Side-chain changes in a minibinder against a Sulfolobales Panacea domain protein

The target is an antitoxin SocA-like Panacea domain-containing protein from Sulfolobales, or possibly one domain of it: MGNIDIALSVLKYAKPDLRLDIKNSFDDRLRLQKYVFIMEKLGLNLGYDFNEYLRGPYSPGLAMDYYGNADTVKELKISRELTNEERKVAEKMKEIVELTPTELEALSYVLLKGWLCDDDALVNVGFYKPHLTVNEVERAIGVGRRVLGCK

The starting design is a 70-residue minibinder: SLEEMKKIVEKNIKELKKMIKKVQDPKLKKMMEELLIASENSEGNEEDLEELIIVYSALAKAFKKDKASQ

In silico complex, binder last:
Amino acid sequence: MGNIDIALSVLKYAKPDLRLDIKNSFDDRLRLQKYVFIMEKLGLNLGYDFNEYLRGPYSPGLAMDYYGNADTVKELKISRELTNEERKVAEKMKEIVELTPTELEALSYVLLKGWLCDDDALVNVGFYKPHLTVNEVERAIGVGRRVLGCK
Amino acid sequence: SLEEMKKIVEKNIKELKKMIKKVQDPKLKKMMEELLIASENSEGNEEDLEELIIVYSALAKAFKKDKASQ
């Protein structure tokens, strides 16, 4: 359970009551993909390769891991002590795990494109993802800027 | 196209069944079994089919490495 163990431990710290039914819920599979993508953007080296697919960043290696561990993922049945750096990321993930699926999609897309700190991030997302509402995108960008920071 | 992706998934189901019988690594076997269940139960929309095809390709690559290490 190499890198997925770290990701699940971070999620358990951030929201212990989180449930991700990856066997029965496509949306939960996407949520897990976005959470892990954001953990790596926050600085964790989990070793997953993310590419742009229909619904944003996606890692086939991560999918292999959660298909092999669906019951562990669903209940977050994992426990290991977080390092100090992992705990710092987990504290930041507390806001991320509360995003709606649509807000999470918006944030992960902004991060994938590198637009988080651009003045025109909202306009760019609206142009390429017109199905996302302005409010969802604004909230997602606001959370992202607070959590990941702008340089 | 959607119809082409459905045909690929149908072919992948057949190949998964063969690979499950041959795979030695119990972890890889579990991954294949769960992908098989997901593929057989798919609703057939484009995003679902894309995921199934992508994950199959990764598992097939891992299976080839498993055989080569024997």
């Amino acid at each position: 359970m190499g890198n997925i163990d770290i990701a699940l431990s971070v999620l358990k710290y951030a929201k212990p009551d989180l449930r991700l039914d990856i066997k029965n819920s496509f949306d939960d599979r996407l949520r897990l993909q976005k959470y892990v993508f954001i953990m790596e953007k926050l600085g964790l080296n989990l070793g997953y390769d993310f590419n742009e697919y229909l619904r944003g960043p996606y890692s086939p290696g991560l999918a292999m891991d959660y298909y092999g561990n669906a019951d562990t993922v669903k209940e977050l049945k994992i426990s290991r002590e977080l390092t100090n750096e992992e705990r710092k990321v987990a504290e930041k993930m507390k806001e991320i795990v509360e995003l709606t699926p649509t807000e999470l999609e918006a944030l992960s897309y902004v991060l994938l494109k590198g637009w988080l700190c651009d003045d025109d991030a909202l306009v760019n997302v609206g142009f390429y993802k017109p199905h996302l509402t302005v409010n969802e995108v604004e909230r997602a960008i606001g959370v992202g800027r607070r959590v990941l920071g702008c340089k | 196209s959607l119809e082409e992706m459905k045909k690929i998934v149908e072919k992948n189901i057949k190949e998964l069944k063969k690979m499950i019988k041959k795979v030695q690594d119990p972890k890889l076997k579990k991954m294949m079994e769960e992908l098989l269940i997901a593929s057989e139960n798919s609703e057939g929309n484009e995003e679902d089919l894309e995921e199934l095809i992508i994950v199959y390709s990764a598992l097939a690559k891992a299976f080839k490495k498993d055989k080569a290490s024997q």

The site on the target includes F26, R29, P60, A63, M64, Y67, G68 and A70 in helices, and K23, N24, Y53, L54, R55 and Y58 in loops. The binder faces it with helices 2 and 3. All structures and outcomes here are computed estimates, untested by experiment. Each step starts from the best design so far, and mutations are kept only where stated.

Step 1. Binder E34, in helix 2, forms a salt bridge with target K23 and rests against Y67. What does E34M do?

Prediction: The design ranks about the same. Methionine touches target K23, Y67 and A70, so the salt bridge seems dispensable, or the added packing makes up for it.

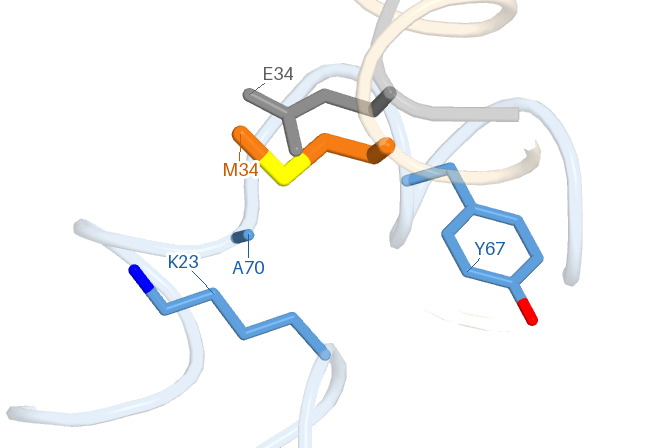
E34M beside target K23, Y67 and A70, with the old side chain gray, the new one orange and target residues blue. Each close-up shows one of several predicted models, with close polar atoms joined by dashes; the text counts only contacts that most of the models share.

Step 2. What if that glutamate, still against target K23 and Y67, is shortened by E34S?

Prediction: The result is far superior by the score, and S34 is kept. Serine retains both neighbours and hydrogen bonds to the backbone of target Y67. Binder I37 and A38 now reach target K23, and binder N41 hydrogen bonds to target N24. A short polar side chain probably lets helix 2 settle closer.

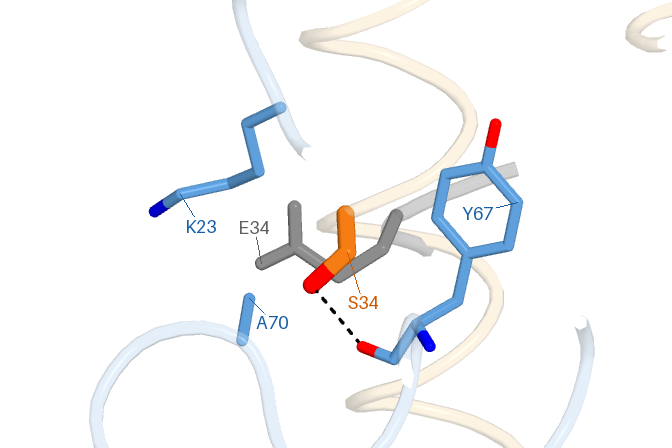
E34S with target K23, Y67 and A70.

Step 3. Binder I54, in helix 3, lies against target Y53 and P60. How does I54W fare?

Prediction: It ranks better and is carried forward. Tryptophan leaves target Y53, spreads across Y58, P60, A63 and M64, and hydrogen bonds to Y58. Wider coverage of this mostly nonpolar patch may explain the gain.

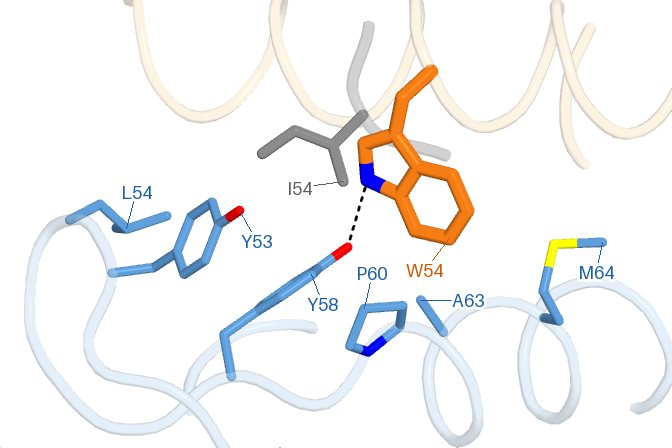
I54W with target Y53, Y58, P60, A63 and M64.

Step 4. Binder E47, in helix 3, now touches target F26 and L54. Does E47A matter?

Prediction: Little change is expected. Alanine still meets target F26, while binder E46 takes up contact with target L54. The charge at position 47 appears unnecessary.

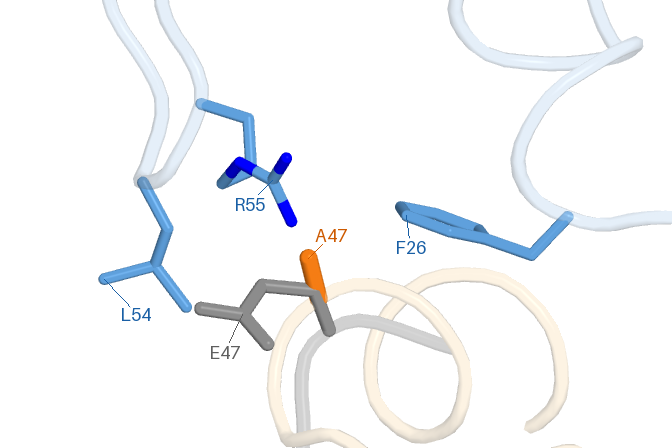
E47A with target F26, L54 and R55.

Step 5. Binder E51, in helix 3, makes a salt bridge with target R29 and hydrogen bonds to Y58, Y66 and Y67. What follows from E51I?

Prediction: This mutation is expected to hurt greatly. Isoleucine touches target F26, Y53 and Y58, but its side chain can make none of those polar bonds. It probably leaves the arginine and the tyrosine hydroxyls short of a partner.

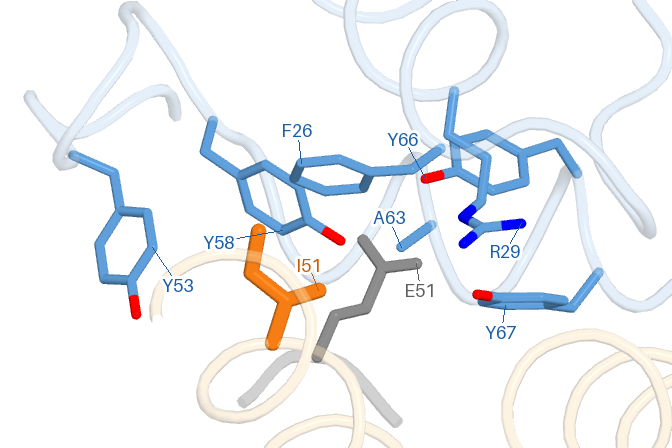
E51I with target F26, R29, Y53, Y58, Y66 and Y67.

Step 6. Binder A58, in helix 3, sits against target M64. What is the effect of A58L?

Prediction: The variant is inferior by the score. Leucine still meets target M64, but binder W54 loses its contacts with target Y58 and A63. The leucine may crowd the tryptophan, which lies one helical turn away.

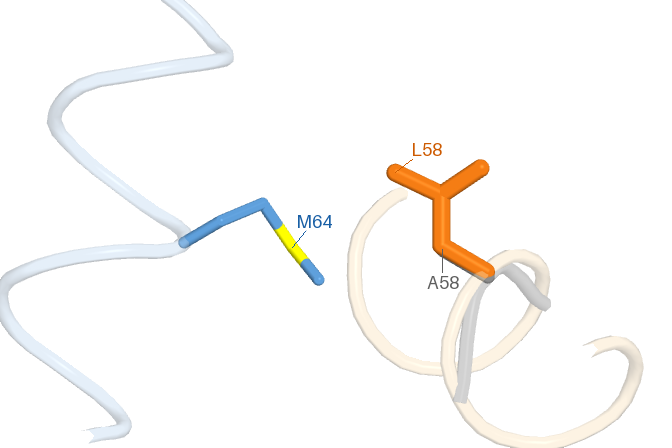
A58L with target M64.

Step 7. Binder L52, in helix 3, only grazes target R29 and Y67. Where does L52F rank?

Prediction: It is about level with the best design so far. Phenylalanine leans on target R29 and some contacts appear elsewhere, but binder W54 parts from target Y58 and A63. The gains and losses may cancel.

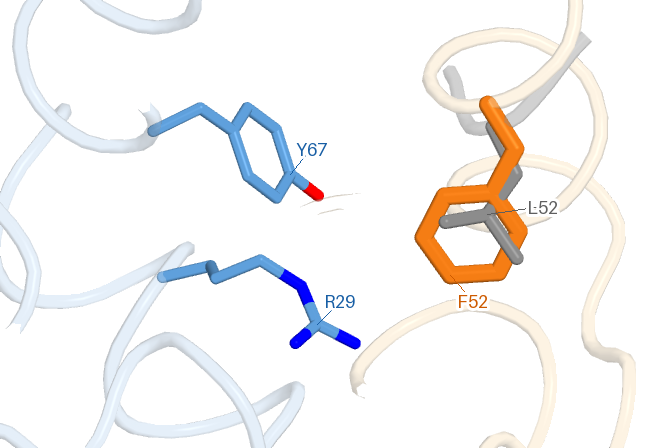
L52F with target R29 and Y67.

Step 8. Binder L35, in helix 2, rests on target Y67. What happens with L35D?

Prediction: The design ranks far worse. Aspartate still touches target Y67, so the contacts alone do not explain the drop. A likely cost is stripping water from a charged group where leucine offers a nonpolar surface.

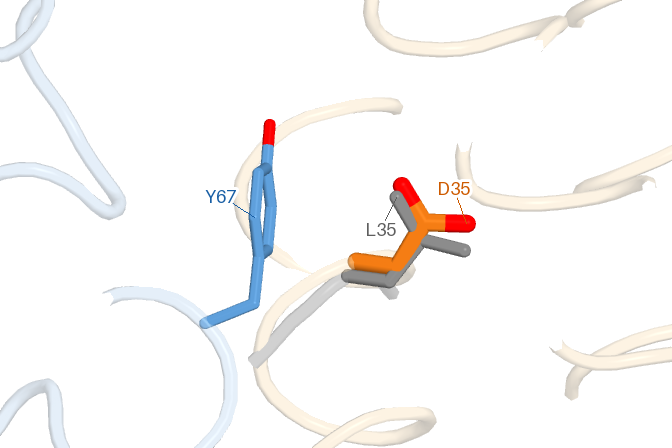
L35D with target Y67.

Step 9. Binder S34 touches target K23 and bonds to the Y67 backbone, and binder L35 meets the same tyrosine. Binder G44, in a loop, has no lasting target contact, while D48, in helix 3, touches target F26 and pairs with R29. What do S34E, L35I, G44D and D48L do together?

Prediction: By the score, the combination is far inferior. The binder shifts, with E34 trading the backbone bond for a salt bridge to target K23. Binder I35 stays on target Y67, binder D44 remains unengaged, and L48 only brushes target R29 and Y67. Undoing step 2 and losing the R29 pairing are plausible causes, but these mutations cannot be judged separately here.

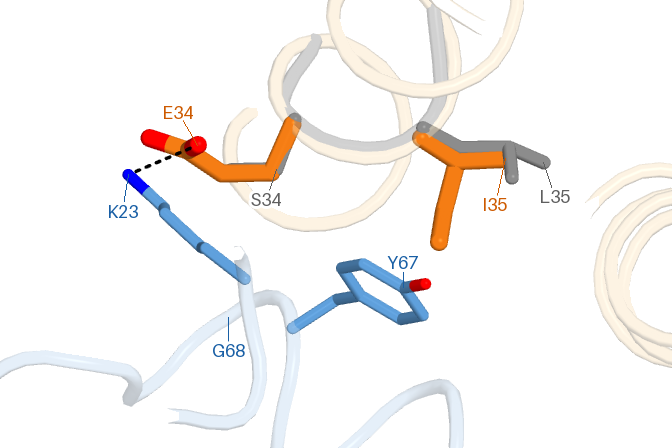
S34E and L35I with target K23, Y67 and G68, the old binder overlaid on the new pose.

Step 10. Binder L59, in helix 3, now scarcely reaches target M64. How does L59W compare?

Prediction: It ranks far worse. Tryptophan does contact target M64, but binder N45, E47 and E51 lose their packing against target F26, L54 and Y67, respectively. The large ring may disturb the seating of the whole helix.

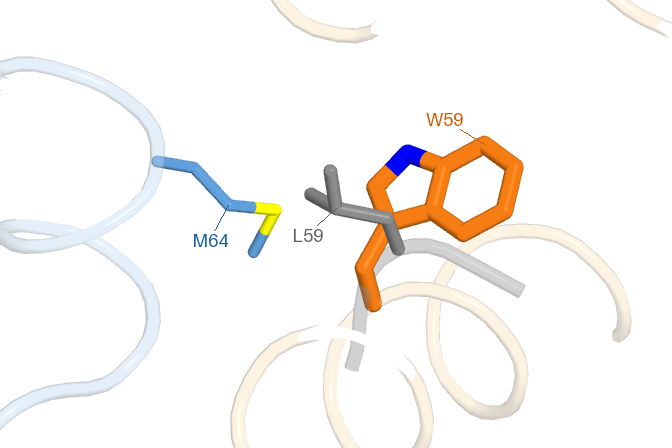
L59W with target M64, the old binder overlaid on the new pose.

Step 11. Binder D48 touches target F26 and forms a salt bridge with R29. What comes of D48E?

Prediction: The change is expected to hurt. Glutamate keeps both interactions, yet binder E51 loses its hydrogen bonds to target Y58 and Y66. The extra length seems to upset the neighbouring polar network even though the charge is unchanged.

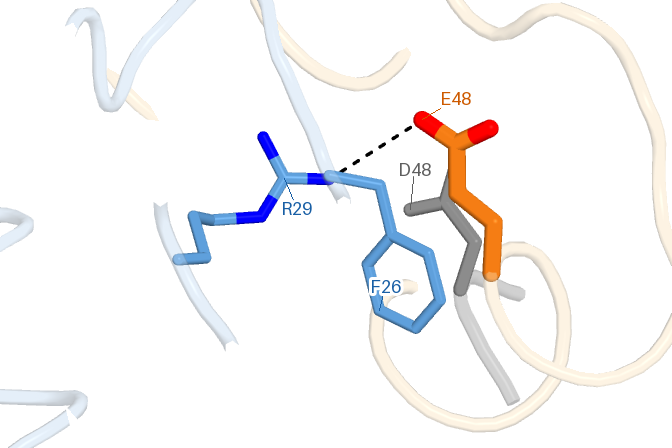
D48E with target F26 and R29.

Step 12. Binder M31, in helix 2, lies against target M64. What does M31L bring?

Prediction: This design is far inferior by the score. Leucine meets target Y67 and G68 instead of M64, and binder W54 loses target Y58. Methionine's flexible, unbranched chain may fit where a branched one cannot.

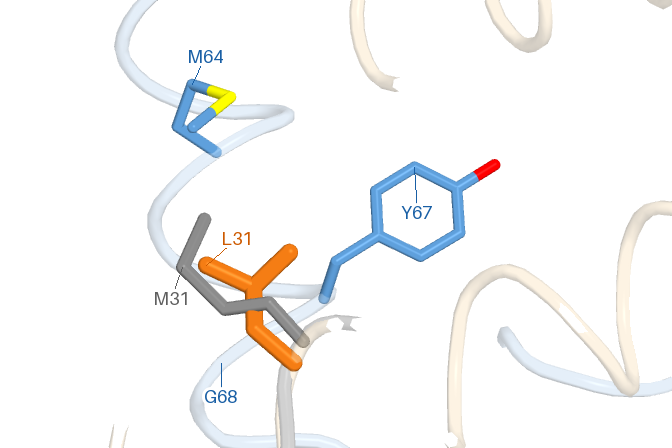
M31L with target M64, Y67 and G68.

Step 13. Binder V55, in helix 3, contacts target Y67. How does V55I rank?

Prediction: It ranks worse. Isoleucine reaches target A63 and M64 as well as Y67, while binder W54 loses target A63. The added carbon may compete for space that is already well filled.

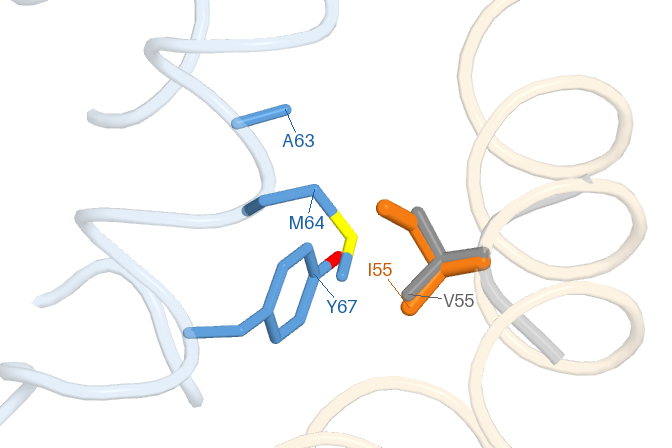
V55I with target A63, M64 and Y67.

Step 14. Binder S34 touches target K23 and Y67 and bonds to the tyrosine's backbone. Does S34N make a difference?

Prediction: The two designs are comparable by the score. Asparagine preserves these interactions and adds target A70. Either short polar residue appears able to supply the backbone hydrogen bond.

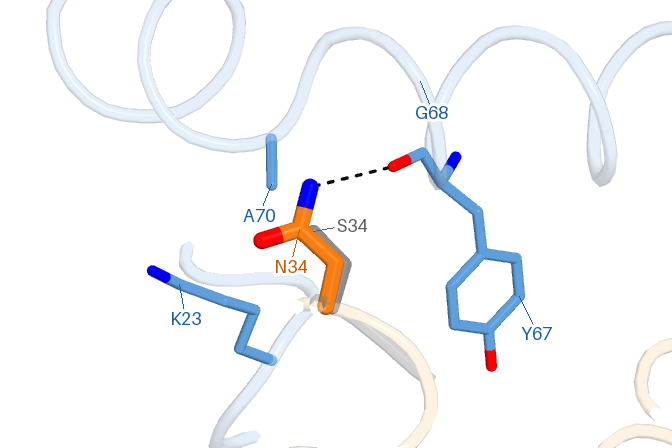
S34N with target K23, Y67, G68 and A70.

Step 15. In helix 3, binder E47 touches target F26 and L54, and binder E50 has no stable target contact. Binder W54 covers target Y58, P60, A63 and M64, and binder A58 meets target M64. What is the joint effect of E47A, E50M, W54I and A58L?

Prediction: The set is expected to help, and all four mutations are kept. A47 touches target F26, L54 and R55, and M50 reaches target L54. Binder I54 meets target Y53 and P60, while binder L58 spans target P60 and M64. Binder E51 gives up its salt bridge to target R29 and its hydrogen bond to Y58, so broader nonpolar packing may outweigh those losses. A58L ranks worse alone, which suggests that a smaller residue at binder position 54 makes room for it, but no single mutation can take the credit.

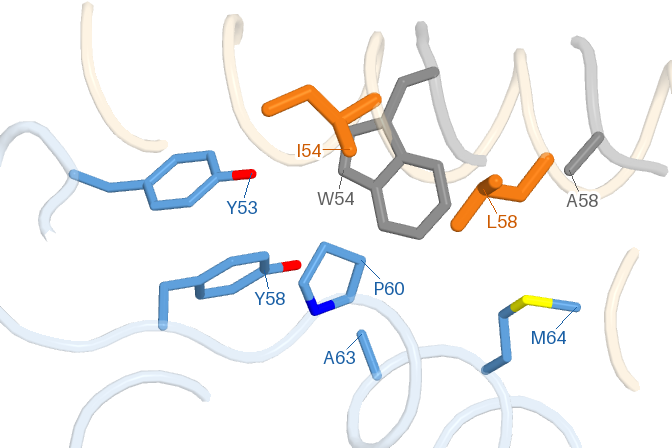
W54I and A58L with target Y53, Y58, P60, A63 and M64.

Step 16. Binder K67, in helix 3, makes no persistent contact with the target. What does K67I change?

Prediction: The ranking is essentially unchanged. Isoleucine does not engage the target either, presumably because this position lies outside the interface.

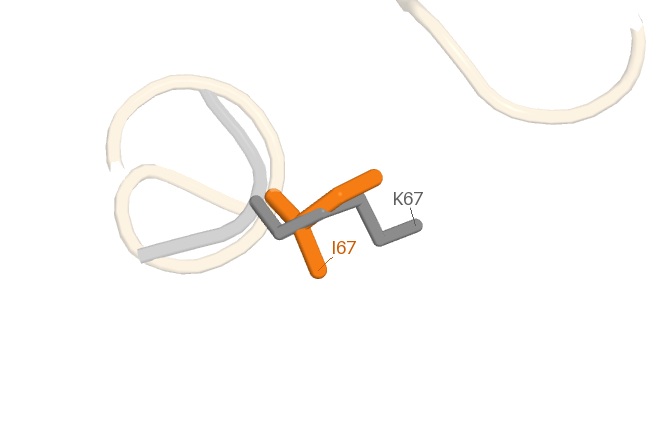
K67I, with no target residue near enough to draw.

Step 17. Binder E51 now simply rests against target Y58. How does E51F fare?

Prediction: It ranks far worse. The binder can no longer be placed reliably on the target, so there are no new contacts to interpret. Taken with E51I, this suggests that the position's polar surroundings suit hydrophobic side chains poorly.

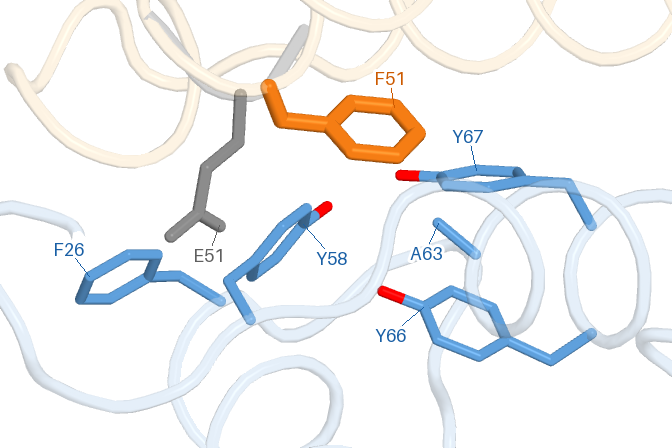
E51F with target F26, Y58, A63, Y66 and Y67.

Step 18. Binder A47 touches target F26, L54 and R55. What results from A47L?

Prediction: It is expected neither to help nor to hurt. Leucine contacts target F26 and L54, and binder E51 regains its salt bridge with target R29, but binder I54 loses target P60. Position 47 seems tolerant of both size and charge.

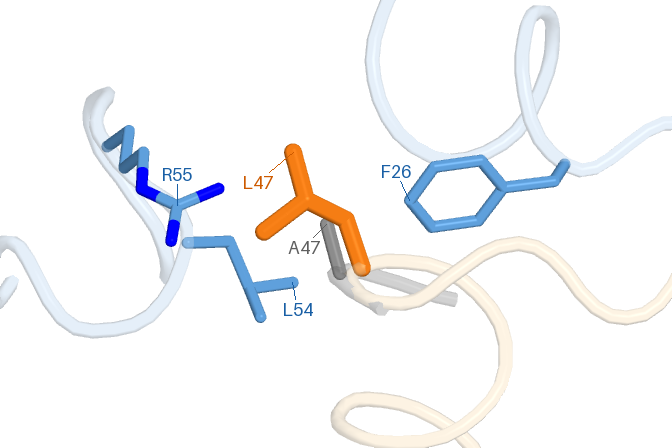
A47L with target F26, L54 and R55.

The best design overall comes from step 15. It differs from the start by E34S, E47A, E50M and A58L, ranks far better, and has a confidently predicted interface.

Its sequence is: SLEEMKKIVEKNIKELKKMIKKVQDPKLKKMMESLLIASENSEGNEADLMELIIVYSLLAKAFKKDKASQ

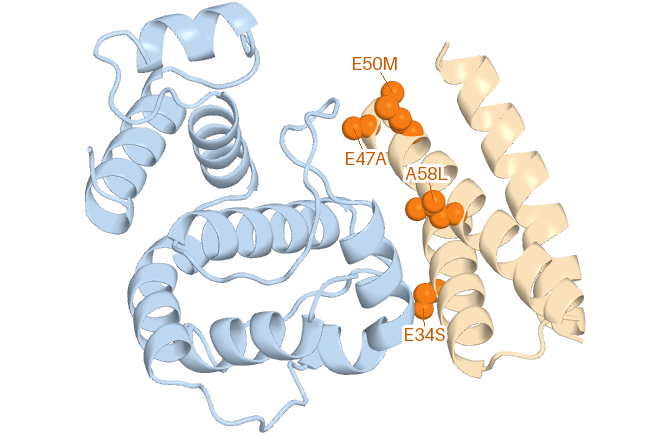
The final complex, with the target pale blue, the binder pale orange and side chains that differ from the start as orange spheres.

On binder helix 2, the predictions favor a short polar residue at 34, serine or asparagine, that can hydrogen bond to the backbone of target Y67. They also favor M31 against target M64 and a nonpolar L35 against target Y67. In the best model, binder I37 and A38 add packing with target K23, and binder N41 bonds to target N24.

On helix 3, they favor aspartate at 48 to pair with target R29, glutamate at 51 beside target Y58, and a compact valine at 55. The target patch around P60 and M64 suits hydrophobic residues at binder positions 54 and 58, sized as a pair: tryptophan with alanine, or isoleucine with leucine in the best design, where M50 also covers target L54. Binder positions 47, 52 and 67 tolerate the substitutions tried.

The predictions argue against a hydrophobic residue at binder position 51, aspartate at 35, leucine at 31 and tryptophan at 59, and less strongly against lengthening 48 or 55. Added contact at one position appears worthwhile only when it outweighs what the neighbouring residues give up.